# Antibody Fv substitutions against antibiotic biosynthesis monooxygenase

Target, antibiotic biosynthesis monooxygenase from Erythrobacteraceae: MIVVIGSFRIPPSMVDVMRPVMEAMMNGSRAEEGCIEYTYALDAFDPGLVRVIEKWRDKQALEAHLRTVHIAEWRAQCSALAVSDRELTGYETKDDGFHF

Starting Fv, numbered sequentially along each chain: VH: EVQLVESGGGLVQPGGSLRLSCAASGFTISQIAMHWVRQAPGKGLEWVAYIWPLIDSTSYADSVKGRFTISADTSKNTAYLQMNSLRAEDTAVYYCARDDMYETLALDYWGQGTLVTVSS VL: DIQMTQSPSSLSASVGDRVTITCRASQSISVFLAWYQQKPGKAPKLLIYSASRLYSGVPSRFSGSRSGTDFTLTISSLQPEDFATYYCQQSGSPPETFGQGTKVEIK

Predicted structure:
């Protein structure tokens, strides 16, 4: 399994405009065959900071994700809406981890 | 400043082998797809291979599959092309190029190329 | 494998002309097409990515468009530095492929 964790920033004034764009991206990604989780979450205390959590079945699923129409649309909207400071880190897991 | 420097080109006989290197600076190749693209004298561009070190994903052109191997050493920030069973039609300038798959999915920086000549 | 058919193979034009170069993909590649410029003895340079997005530092006289599997590079007013060979490349489905190139020459 591939886990992707990270963040990006939107201007705080643009969060409401960006919300339906983020929803479209999440819905498109969640419909991909190899997607286990795809979540954008607003940080409770840092206006304009968006936390990113992705889980992919395998490496091929993550690579296929990068060639989808919804990611191409996402990239175009991010450029137009001044999304910045994108930082993502990927981890390959050996198992499903610990359940608490 | 992003830079890519190819090395390892030269003259080799048919059936021989060469290893090309692409040393990267100004960015870390661990999250960037690295490509090789070749151009025979007076001809167009031919895509050869890529590696995405993040997931160790590779792809090859049919013309080189089984003979060429792309690899990366992230600790040296360097990509390699091992070329075996070389043929006259492999004679070309070999470029390395980078592809930020999350941004462009295109070859935004190129090296200056290294010449490989396969001749008797 | 996806074939990229680029046309014309060459053209002659004058400074100030509008130039149009086309690429056709043999099957769908979505928007994942890039355009490159190459001058003799130099490495190619990226002009356009994602079919229509202008790469940073590229003059605004360059533009790209898509209609289905047909892609177009347009130079609105040709400048002396634009005489070069132009290539399209698909990255929608590996193995990736280039068009055969279009040489733009001085008339």
């Amino acid at each position: 399994m591939i886990v992707v964790i990270g963040s990006f920033r939107i201007p705080p004034s643009m969060v409401d405009v960006m919300r339906p764009v983020m929803e479209a991206m999440m819905n498109g990604s969640r419909a991909e065959e190899g997607c286990i989780e795809y979540t954008y979450a607003l940080d409770a205390f840092d206006p304009g900071l968006v936390r990113v959590i992705e889980k992919w079945r395998d490496k091929q699923a993550l690579e296929a994700h990068l060639r989808t129409v919804h990611i191409a649309e996402w990239r175009a909207q991010c450029s137009a809406l001044a999304v910045s400071d994108r930082e993502l880190t990927g981890y390959e897991t050996k198992d499903d981890g610990f359940h608490f | 400043e992003v830079q890519l420097v190819e090395s390892g080109g030269g003259l080799v006989q048919p059936g021989g082998s060469l290893r090309l290197s692409c040393a990267a600076s100004g960015f870390t190749i661990s999250q960037i797809a690295m490509h090789w693209v070749r151009q025979a004298p007076g001809k167009g561009l031919e895509w050869v291979a890529y590696i995405w070190p993040l997931i160790d994903s590779t792809s090859y052109a049919d013309s080189v599959k089984g003979r060429f191997t792309i690899s990366a050493d992230t600790s040296k920030n360097t990509a390699y092309l091992q070329m075996n069973s070389l043929r006259a039609e492999d004679t070309a300038v070999y470029y390395c190029a980078r592809d930020d798959m999350y941004e462009t999915l295109a070859l935004d920086y190129w090296g200056q190329g290294t010449l490989v000549t396969v001749s008797s | 494998d996806i074939q990229m058919t680029q046309s014309p193979s060459s053209l002659s034009a004058s400074v100030g002309d509008r130039v149009t170069i086309t690429c056709r993909a043999s099957q769908s590649i979505s928007v994942f097409l890039a355009w490159y410029q190459q001058k003799p003895g130099k490495a190619p340079k990226l002009l356009i990515y994602s079919a229509s997005r202008l790469y940073s530092g590229v003059p605004s006289r360059f533009s790209g468009s898509r209609s289905g599997t047909d892609f177009t590079l347009t130079i609105s007013s040709l400048q002396p530095e634009d005489f070069a060979t132009y290539y399209c490349q698909q990255s929608g489905s590996p193995p990736e492929t280039f068009g055969q190139g279009t040489k733009v020459e001085i008339k």

All structures and binding outcomes here are computed predictions, and none has been measured.

## Heavy-chain Y102F and L105H, light-chain F32M and R53K

Heavy-chain Tyr102 packs against target Leu66, Arg86 and Leu88, while Leu105 grazes the surface. Light-chain Phe32 covers target Arg67, Thr68 and Ala72, and Arg53 meets Ala76. The variant is predicted to bind worse and is dropped. It yields no reliable pose, so the cause is unresolved.

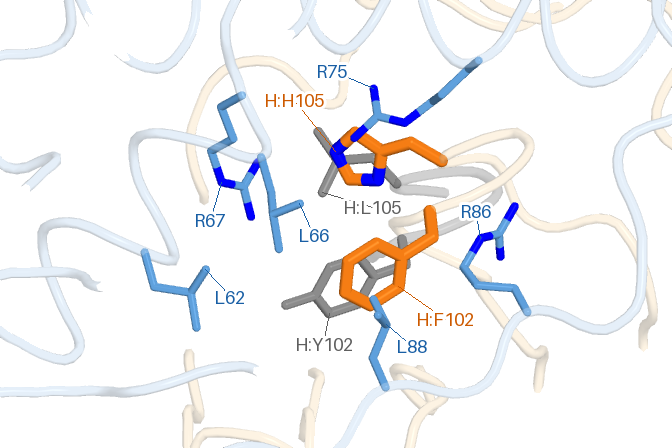
Heavy-chain Y102F and L105H near target Leu66, Arg75 and Leu88, with old side chains gray, new ones orange and target residues blue. The close-ups each come from a single predicted structure, whose polar contacts are dashed; the text counts only contacts that most of the models share.

## Heavy-chain M101I and Y102K, light-chain V31I and R53N

Heavy-chain Met101 and Tyr102 both pack against target Leu66 and hydrogen-bond to Arg75 through the backbone. Light-chain Val31 grazes target Ala72, and Arg53 meets Ala76. The predicted outcome is a decline in binding.

Light-chain Ile31 gains packing and Asn53 loses contact. Heavy-chain Ile101 only skims the target, and Lys102 keeps just the backbone bond. Uncovering the hydrophobic target leucines is a likely cost.

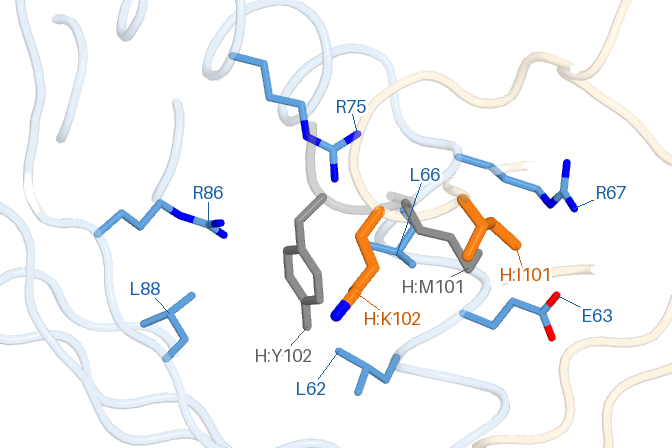
Heavy-chain M101I and Y102K near target Leu66, Arg75 and Leu88.

## Heavy-chain Y50H and S57N, light-chain F32M

Heavy-chain Tyr50 and Ser57 hydrogen-bond to target Glu63, and Tyr50 also to Arg67. Light-chain Phe32 lies against target Arg67, Thr68 and Ala72. A large impairment of binding is predicted. No dependable pose emerges, though disturbing both partners of Glu63 may contribute.

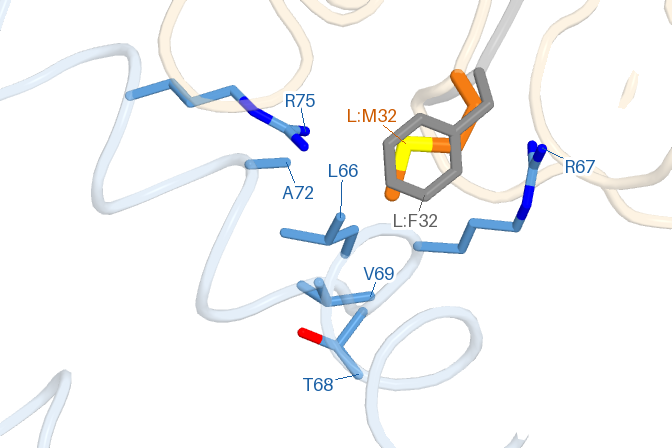
Light-chain F32M near target Arg67, Thr68 and Ala72.

## Heavy-chain I55M, S57W and Y102F, light-chain V31A

Heavy-chain Ile55 contacts target Lys59 and Glu63, Ser57 bonds to Glu63, and Tyr102 covers Leu66, Arg86 and Leu88. Light-chain Val31 brushes target Ala72. This variant is dropped, with weaker predicted binding.

Heavy-chain Met55 and Trp57 pack along the target helix, but the position 57 hydrogen bond disappears and Phe102 misses target Leu88. Light-chain Ala31 loses contact. These losses may outweigh the added packing.

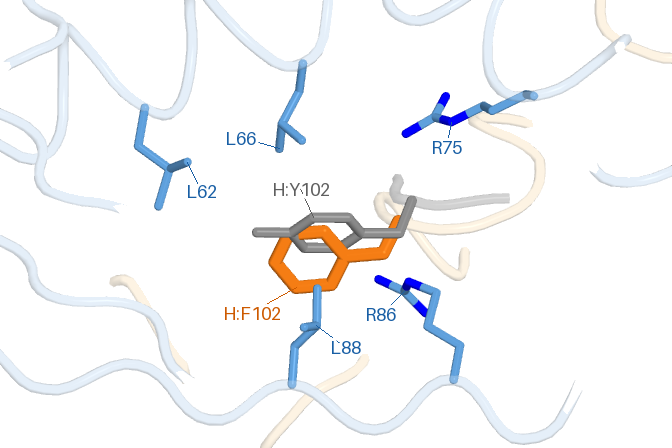
Heavy-chain Y102F near target Leu66, Arg86 and Leu88.

## Light-chain P94L

Light-chain Pro94, in CDR-L3, packs against target Arg67. The predicted outcome of P94L is an improvement, and the variant becomes the parent.

Leu94 itself only brushes target Glu63 and Arg67, and heavy-chain Tyr50 loses its bond to Arg67. However, heavy-chain Gln31 and Leu54 gain contacts along target Arg86 to Leu88. Removing the rigid proline may let the Fv settle against this strand.

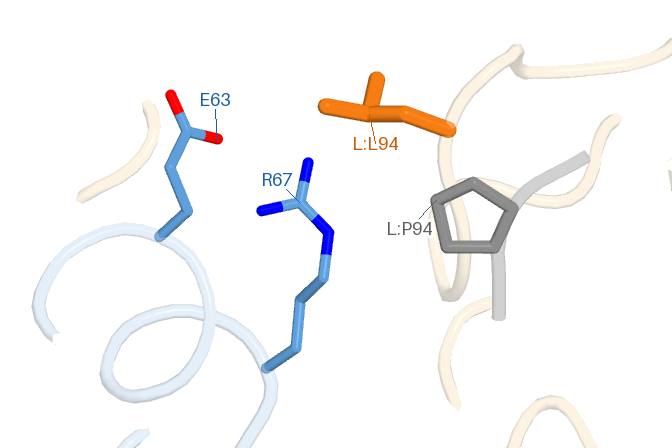
Light-chain P94L near target Glu63 and Arg67.

## Heavy-chain Y50H, L54Y, D56F and T104A

Heavy-chain Tyr50 bonds to target Glu63, Leu54 packs along Leu88 to Gly90, Asp56 makes a backbone bond to Lys59, and Thr104 grazes Arg75. Modelled binding is severely impaired.

His50 loses the hydrogen bond, Tyr54 shifts to target Gly90 and Tyr91, and Ala104 loses contact, while Phe56 keeps the backbone bond. Heavy-chain Gln31 also releases target Arg86 and Glu87, suggesting a poorer fit along the strand.

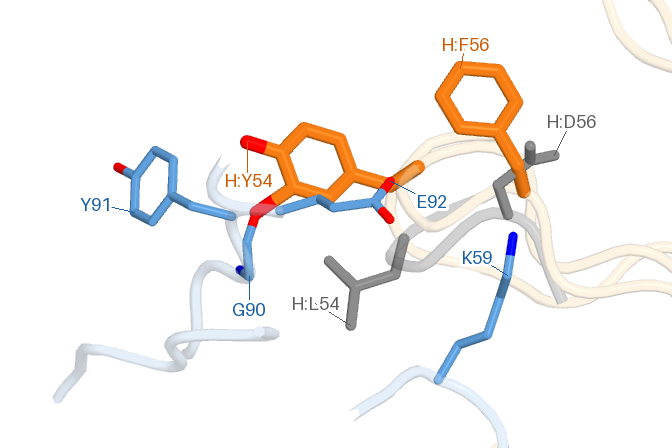
Heavy-chain L54Y and D56F near target Lys59, Gly90 and Tyr91, with the parent laid onto the variant's pose.

## Heavy-chain D56I, light-chain V31P, F32Y and G92P

Heavy-chain Asp56 makes a backbone bond to target Lys59. Light-chain Phe32 covers target Arg67, Thr68 and Ala72, while Val31 and Gly92 make glancing contacts. The variant is expected to bind much worse and is dropped. Without a credible pose, no single substitution can be blamed.

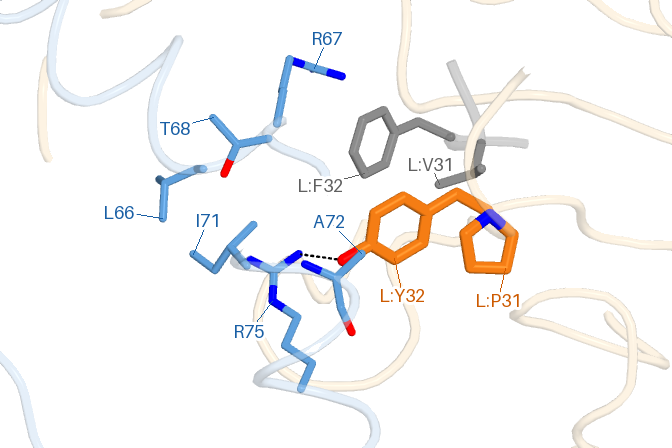
Light-chain F32Y and V31P near target Arg67, Thr68 and Ala72.

## Heavy-chain W52N, M101A and Y102K

Heavy-chain Trp52, Met101 and Tyr102 converge on target Leu66, with Trp52 also covering Leu62 and Tyr102 reaching Ile71 and Leu88. The computed outcome is a steep decline in binding. No reliable pose forms, plausibly because small or polar side chains cannot bury this hydrophobic patch.

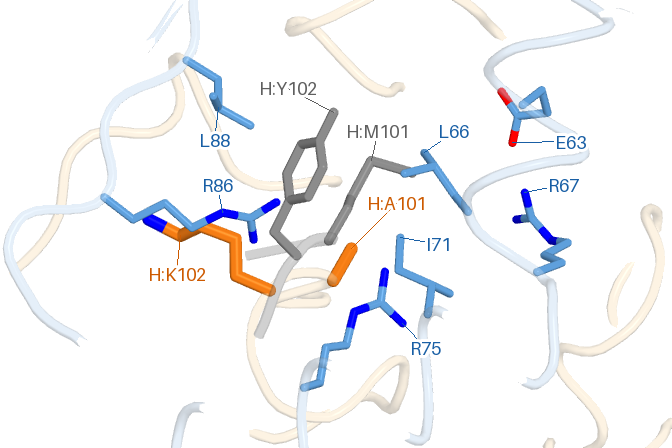
Heavy-chain M101A and Y102K near target Leu66, Ile71 and Leu88.

## Heavy-chain W52I and L54N, light-chain R53D

Heavy-chain Trp52 covers target Leu62, Glu63 and Leu66, and Leu54 lies along Leu88 to Gly90. Light-chain Arg53 meets target Ala76. Impaired binding is predicted.

Heavy-chain Ile52 retains only target Glu63, Asn54 trades packing for a bond to the Gly90 backbone, and Gln31 loses strand contacts. Light-chain Asp53 skims the target. Contacts gained elsewhere apparently cannot replace the lost hydrophobic cover.

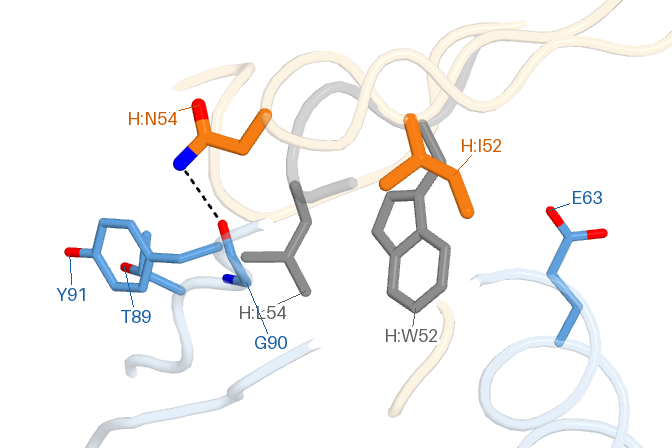
Heavy-chain W52I and L54N near target Glu63 and Gly90, with the parent laid onto the variant's pose.

## Heavy-chain E103V, light-chain S30D, V31P and G92L

Heavy-chain Glu103 forms a salt bridge with target Arg86. Light-chain Ser30, Val31 and Gly92 graze target Val69, Ala72 and Arg67, respectively. The variant is predicted to bind better and is kept as the parent.

The salt bridge is gone and all four new residues touch only lightly, so the contacts do not explain the gain. Proline and the loss of a glycine might stiffen the light-chain loops.

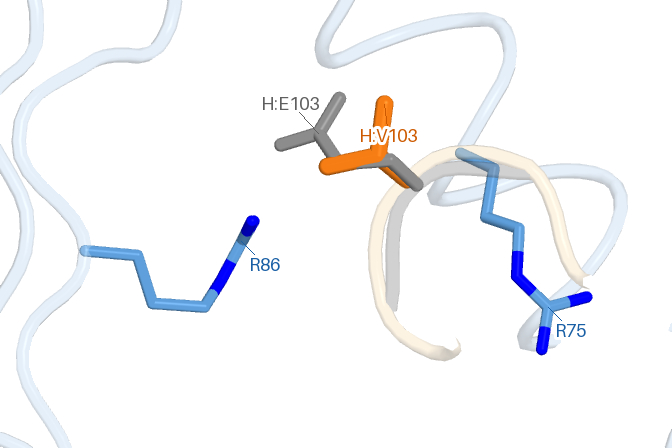
Heavy-chain E103V near target Arg75 and Arg86.

## Heavy-chain V103Y

Heavy-chain Val103, in CDR-H3, brushes target Arg75 and Arg86. With tyrosine here, the predicted outcome is a decline in binding. Tyr103 merely skims target Arg75 and Ser79, adding bulk without firm packing, but the reason for the loss is unclear.

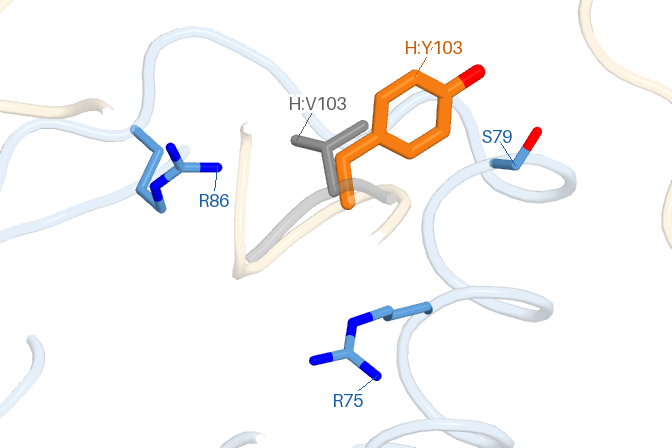
Heavy-chain V103Y near target Arg75, Ser79 and Arg86.

## Heavy-chain P53G, D56N and S57Y

In CDR-H2, heavy-chain Pro53 has no stable contact, Asp56 makes a backbone bond to target Lys59, and Ser57 bonds to Glu63. Enhanced binding is predicted, and all three substitutions pass into the parent.

Both hydrogen bonds disappear, but Tyr57 packs against target Lys59, Gln60 and Glu63, and heavy-chain Gln31, Tyr50 and Tyr102 gain packing. A ring can cover the aliphatic stems of these polar target residues. Because the earlier Trp57 variant fared worse, the benefit may depend on tyrosine itself or on its altered neighbors.

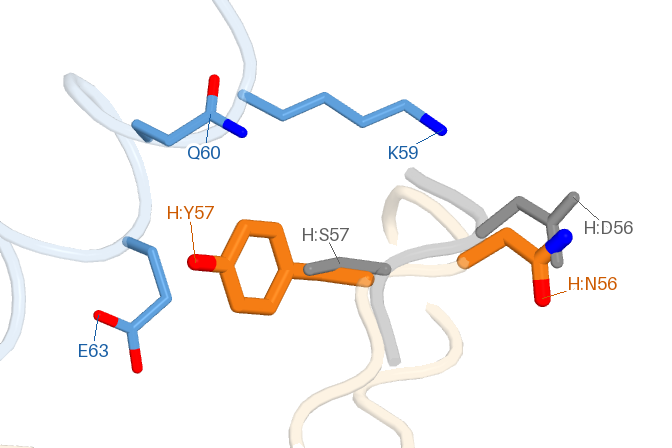
Heavy-chain S57Y and D56N near target Lys59, Gln60 and Glu63.

## Light-chain R53T, Y55W and S93A

Light-chain Arg53 packs against target Ala76, Tyr55 has no stable contact, and Ser93 grazes Arg67. The variant shows essentially no predicted gain or loss, and the parent stands. None of the new residues holds a contact, although light-chain Pro31 gains packing on target Ala72. The Ala76 contact appears dispensable.

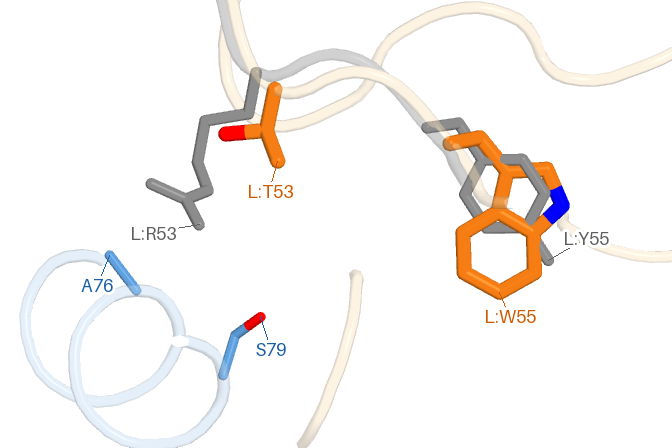
Light-chain R53T and Y55W near target Ala76 and Ser79.

## Heavy-chain L54R and Y57R, light-chain L92I and E96G

Heavy-chain Leu54 lies along target Leu88 to Gly90, and Tyr57 covers Lys59, Gln60 and Glu63. Light-chain Leu92 brushes target Arg67, with which Glu96 forms a salt bridge. The modelled outcome is a sharp decline in binding.

No trustworthy pose results. Adding two positive charges and removing a negative one probably suits a site bearing Lys59 and Arg67 poorly.

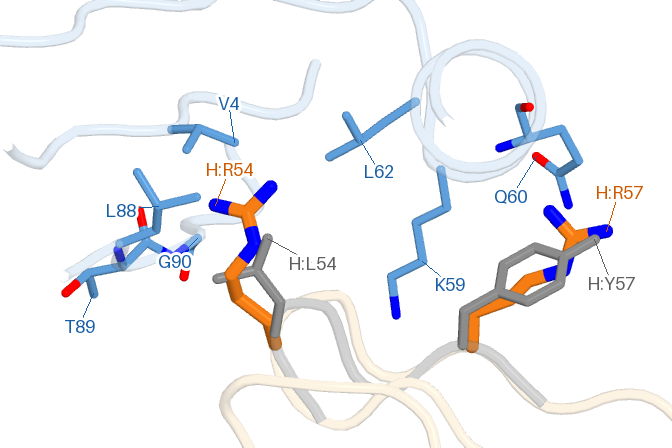
Heavy-chain L54R and Y57R near target Lys59, Gln60 and Leu88, with the variant laid onto the parent's pose.

## Light-chain L92Y

Light-chain Leu92 grazes target Arg67. L92Y has almost no net effect on predicted binding and is not carried forward. Tyr92 makes the same light contact, and small packing gains and losses elsewhere seem to cancel.

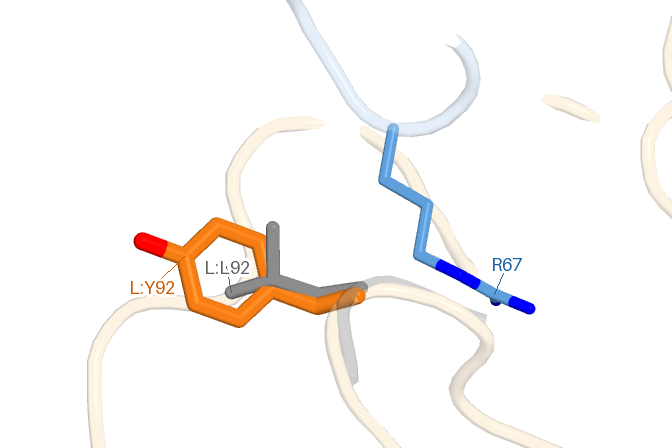
Light-chain L92Y near target Arg67.

## Heavy-chain T28S, light-chain D30I, R53T and L92Y

Heavy-chain Thr28 has no stable contact. Light-chain Asp30 and Leu92 brush target Val69 and Arg67, and Arg53 meets Ala76. The variant is predicted to bind worse and is dropped.

Light-chain Ile30 packs against target Val69, Phe32 loses that contact, and Thr53 leaves Ala76. R53T and L92Y each appeared in neutral variants, so D30I, T28S or the combination may be responsible.

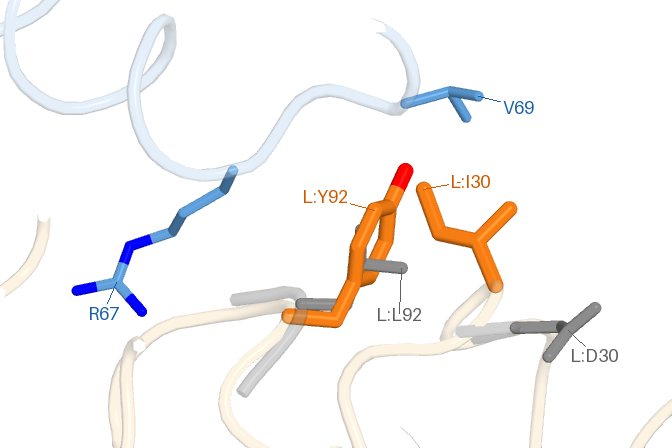
Light-chain D30I and L92Y near target Arg67 and Val69.

## Heavy-chain Q31L and W52Q, light-chain L92F and S93L

Heavy-chain Gln31 packs against target Glu87 and Leu88 and bonds to the Leu88 backbone, while Trp52 covers Leu62, Glu63 and Leu66. Light-chain Leu92 and Ser93 graze target Arg67. The predicted outcome is a large decline in binding.

Heavy-chain Leu31 has no amide to bond with the strand, and Gln52 reaches only target Leu66. These losses probably dominate, since the light-chain substitutions alter only glancing contacts.

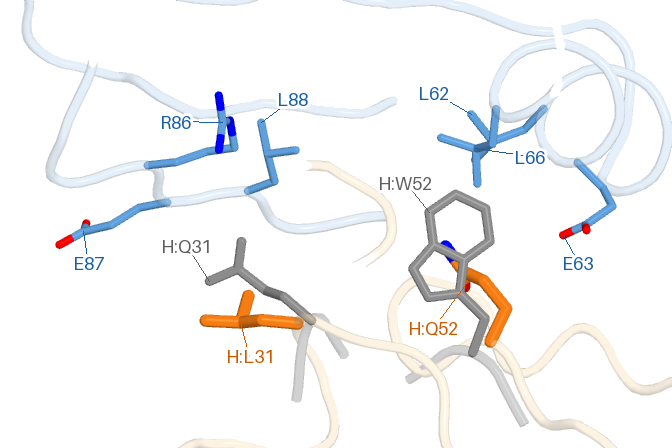
Heavy-chain Q31L and W52Q near target Leu62, Leu66 and Leu88.

## Heavy-chain Q31V, Y50G and Y102L, light-chain F32T

Heavy-chain Gln31 bonds to the target Leu88 backbone, Tyr50 bonds to Glu63, and Tyr102 covers Leu66, Ile71, Arg86 and Leu88. Light-chain Phe32 spans target Arg67 to Val69 and Ala72. Heavily impaired binding is predicted. No reliable pose remains, plausibly because three aromatic rings and a hydrogen-bonding amide are removed together.

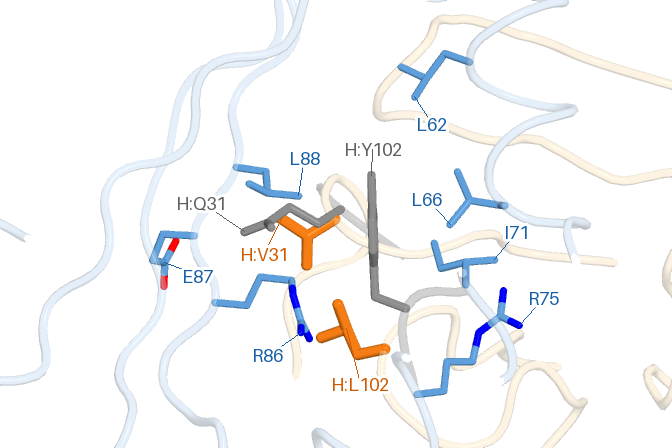
Heavy-chain Q31V and Y102L near target Leu66, Glu87 and Leu88, with the variant laid onto the parent's pose.

## The resulting design and what the target favors

The best design carries heavy-chain P53G, D56N, S57Y and E103V with light-chain S30D, V31P, G92L and P94L. It has a confidently modelled interface and is predicted to bind far better than the starting Fv.

Final sequence: VH: EVQLVESGGGLVQPGGSLRLSCAASGFTISQIAMHWVRQAPGKGLEWVAYIWGLINYTSYADSVKGRFTISADTSKNTAYLQMNSLRAEDTAVYYCARDDMYVTLALDYWGQGTLVTVSS VL: DIQMTQSPSSLSASVGDRVTITCRASQSIDPFLAWYQQKPGKAPKLLIYSASRLYSGVPSRFSGSRSGTDFTLTISSLQPEDFATYYCQQSLSLPETFGQGTKVEIK

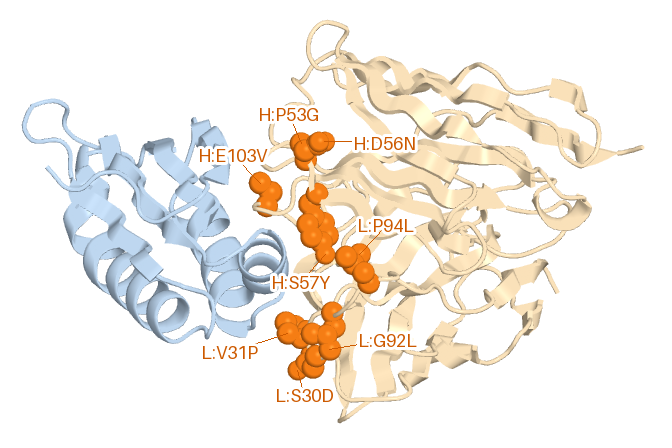
The final complex, with the target pale blue, the binder pale orange and side chains that differ from the start as orange spheres.

The predictions favor large hydrophobic side chains over target Leu62, Leu66, Ile71 and Leu88, supplied by heavy-chain Trp52, Met101 and Tyr102. Along the target strand, they favor a hydrogen-bonding side chain at heavy-chain 31 and leucine at 54. On the helix bearing target Lys59 and Glu63, heavy-chain Tyr50 provides a hydrogen bond, while Ile55 and Tyr57 provide packing. Target Arg67 is held by light-chain Phe32, the Ser91 backbone and acidic Glu96, with leucine preferred over proline at 94.

Light-chain positions 53, 55, 92 and 93 appear more tolerant, and the salt bridge to target Arg86 is not required. The predictions argue against shrinking the central aromatics, putting polar groups on the leucine patch, adding positive charge near target Lys59 and Arg67, and placing tyrosine at heavy-chain 103. Only P94L, V103Y and L92Y are tested alone, so the other preferences are inferred from combined substitutions.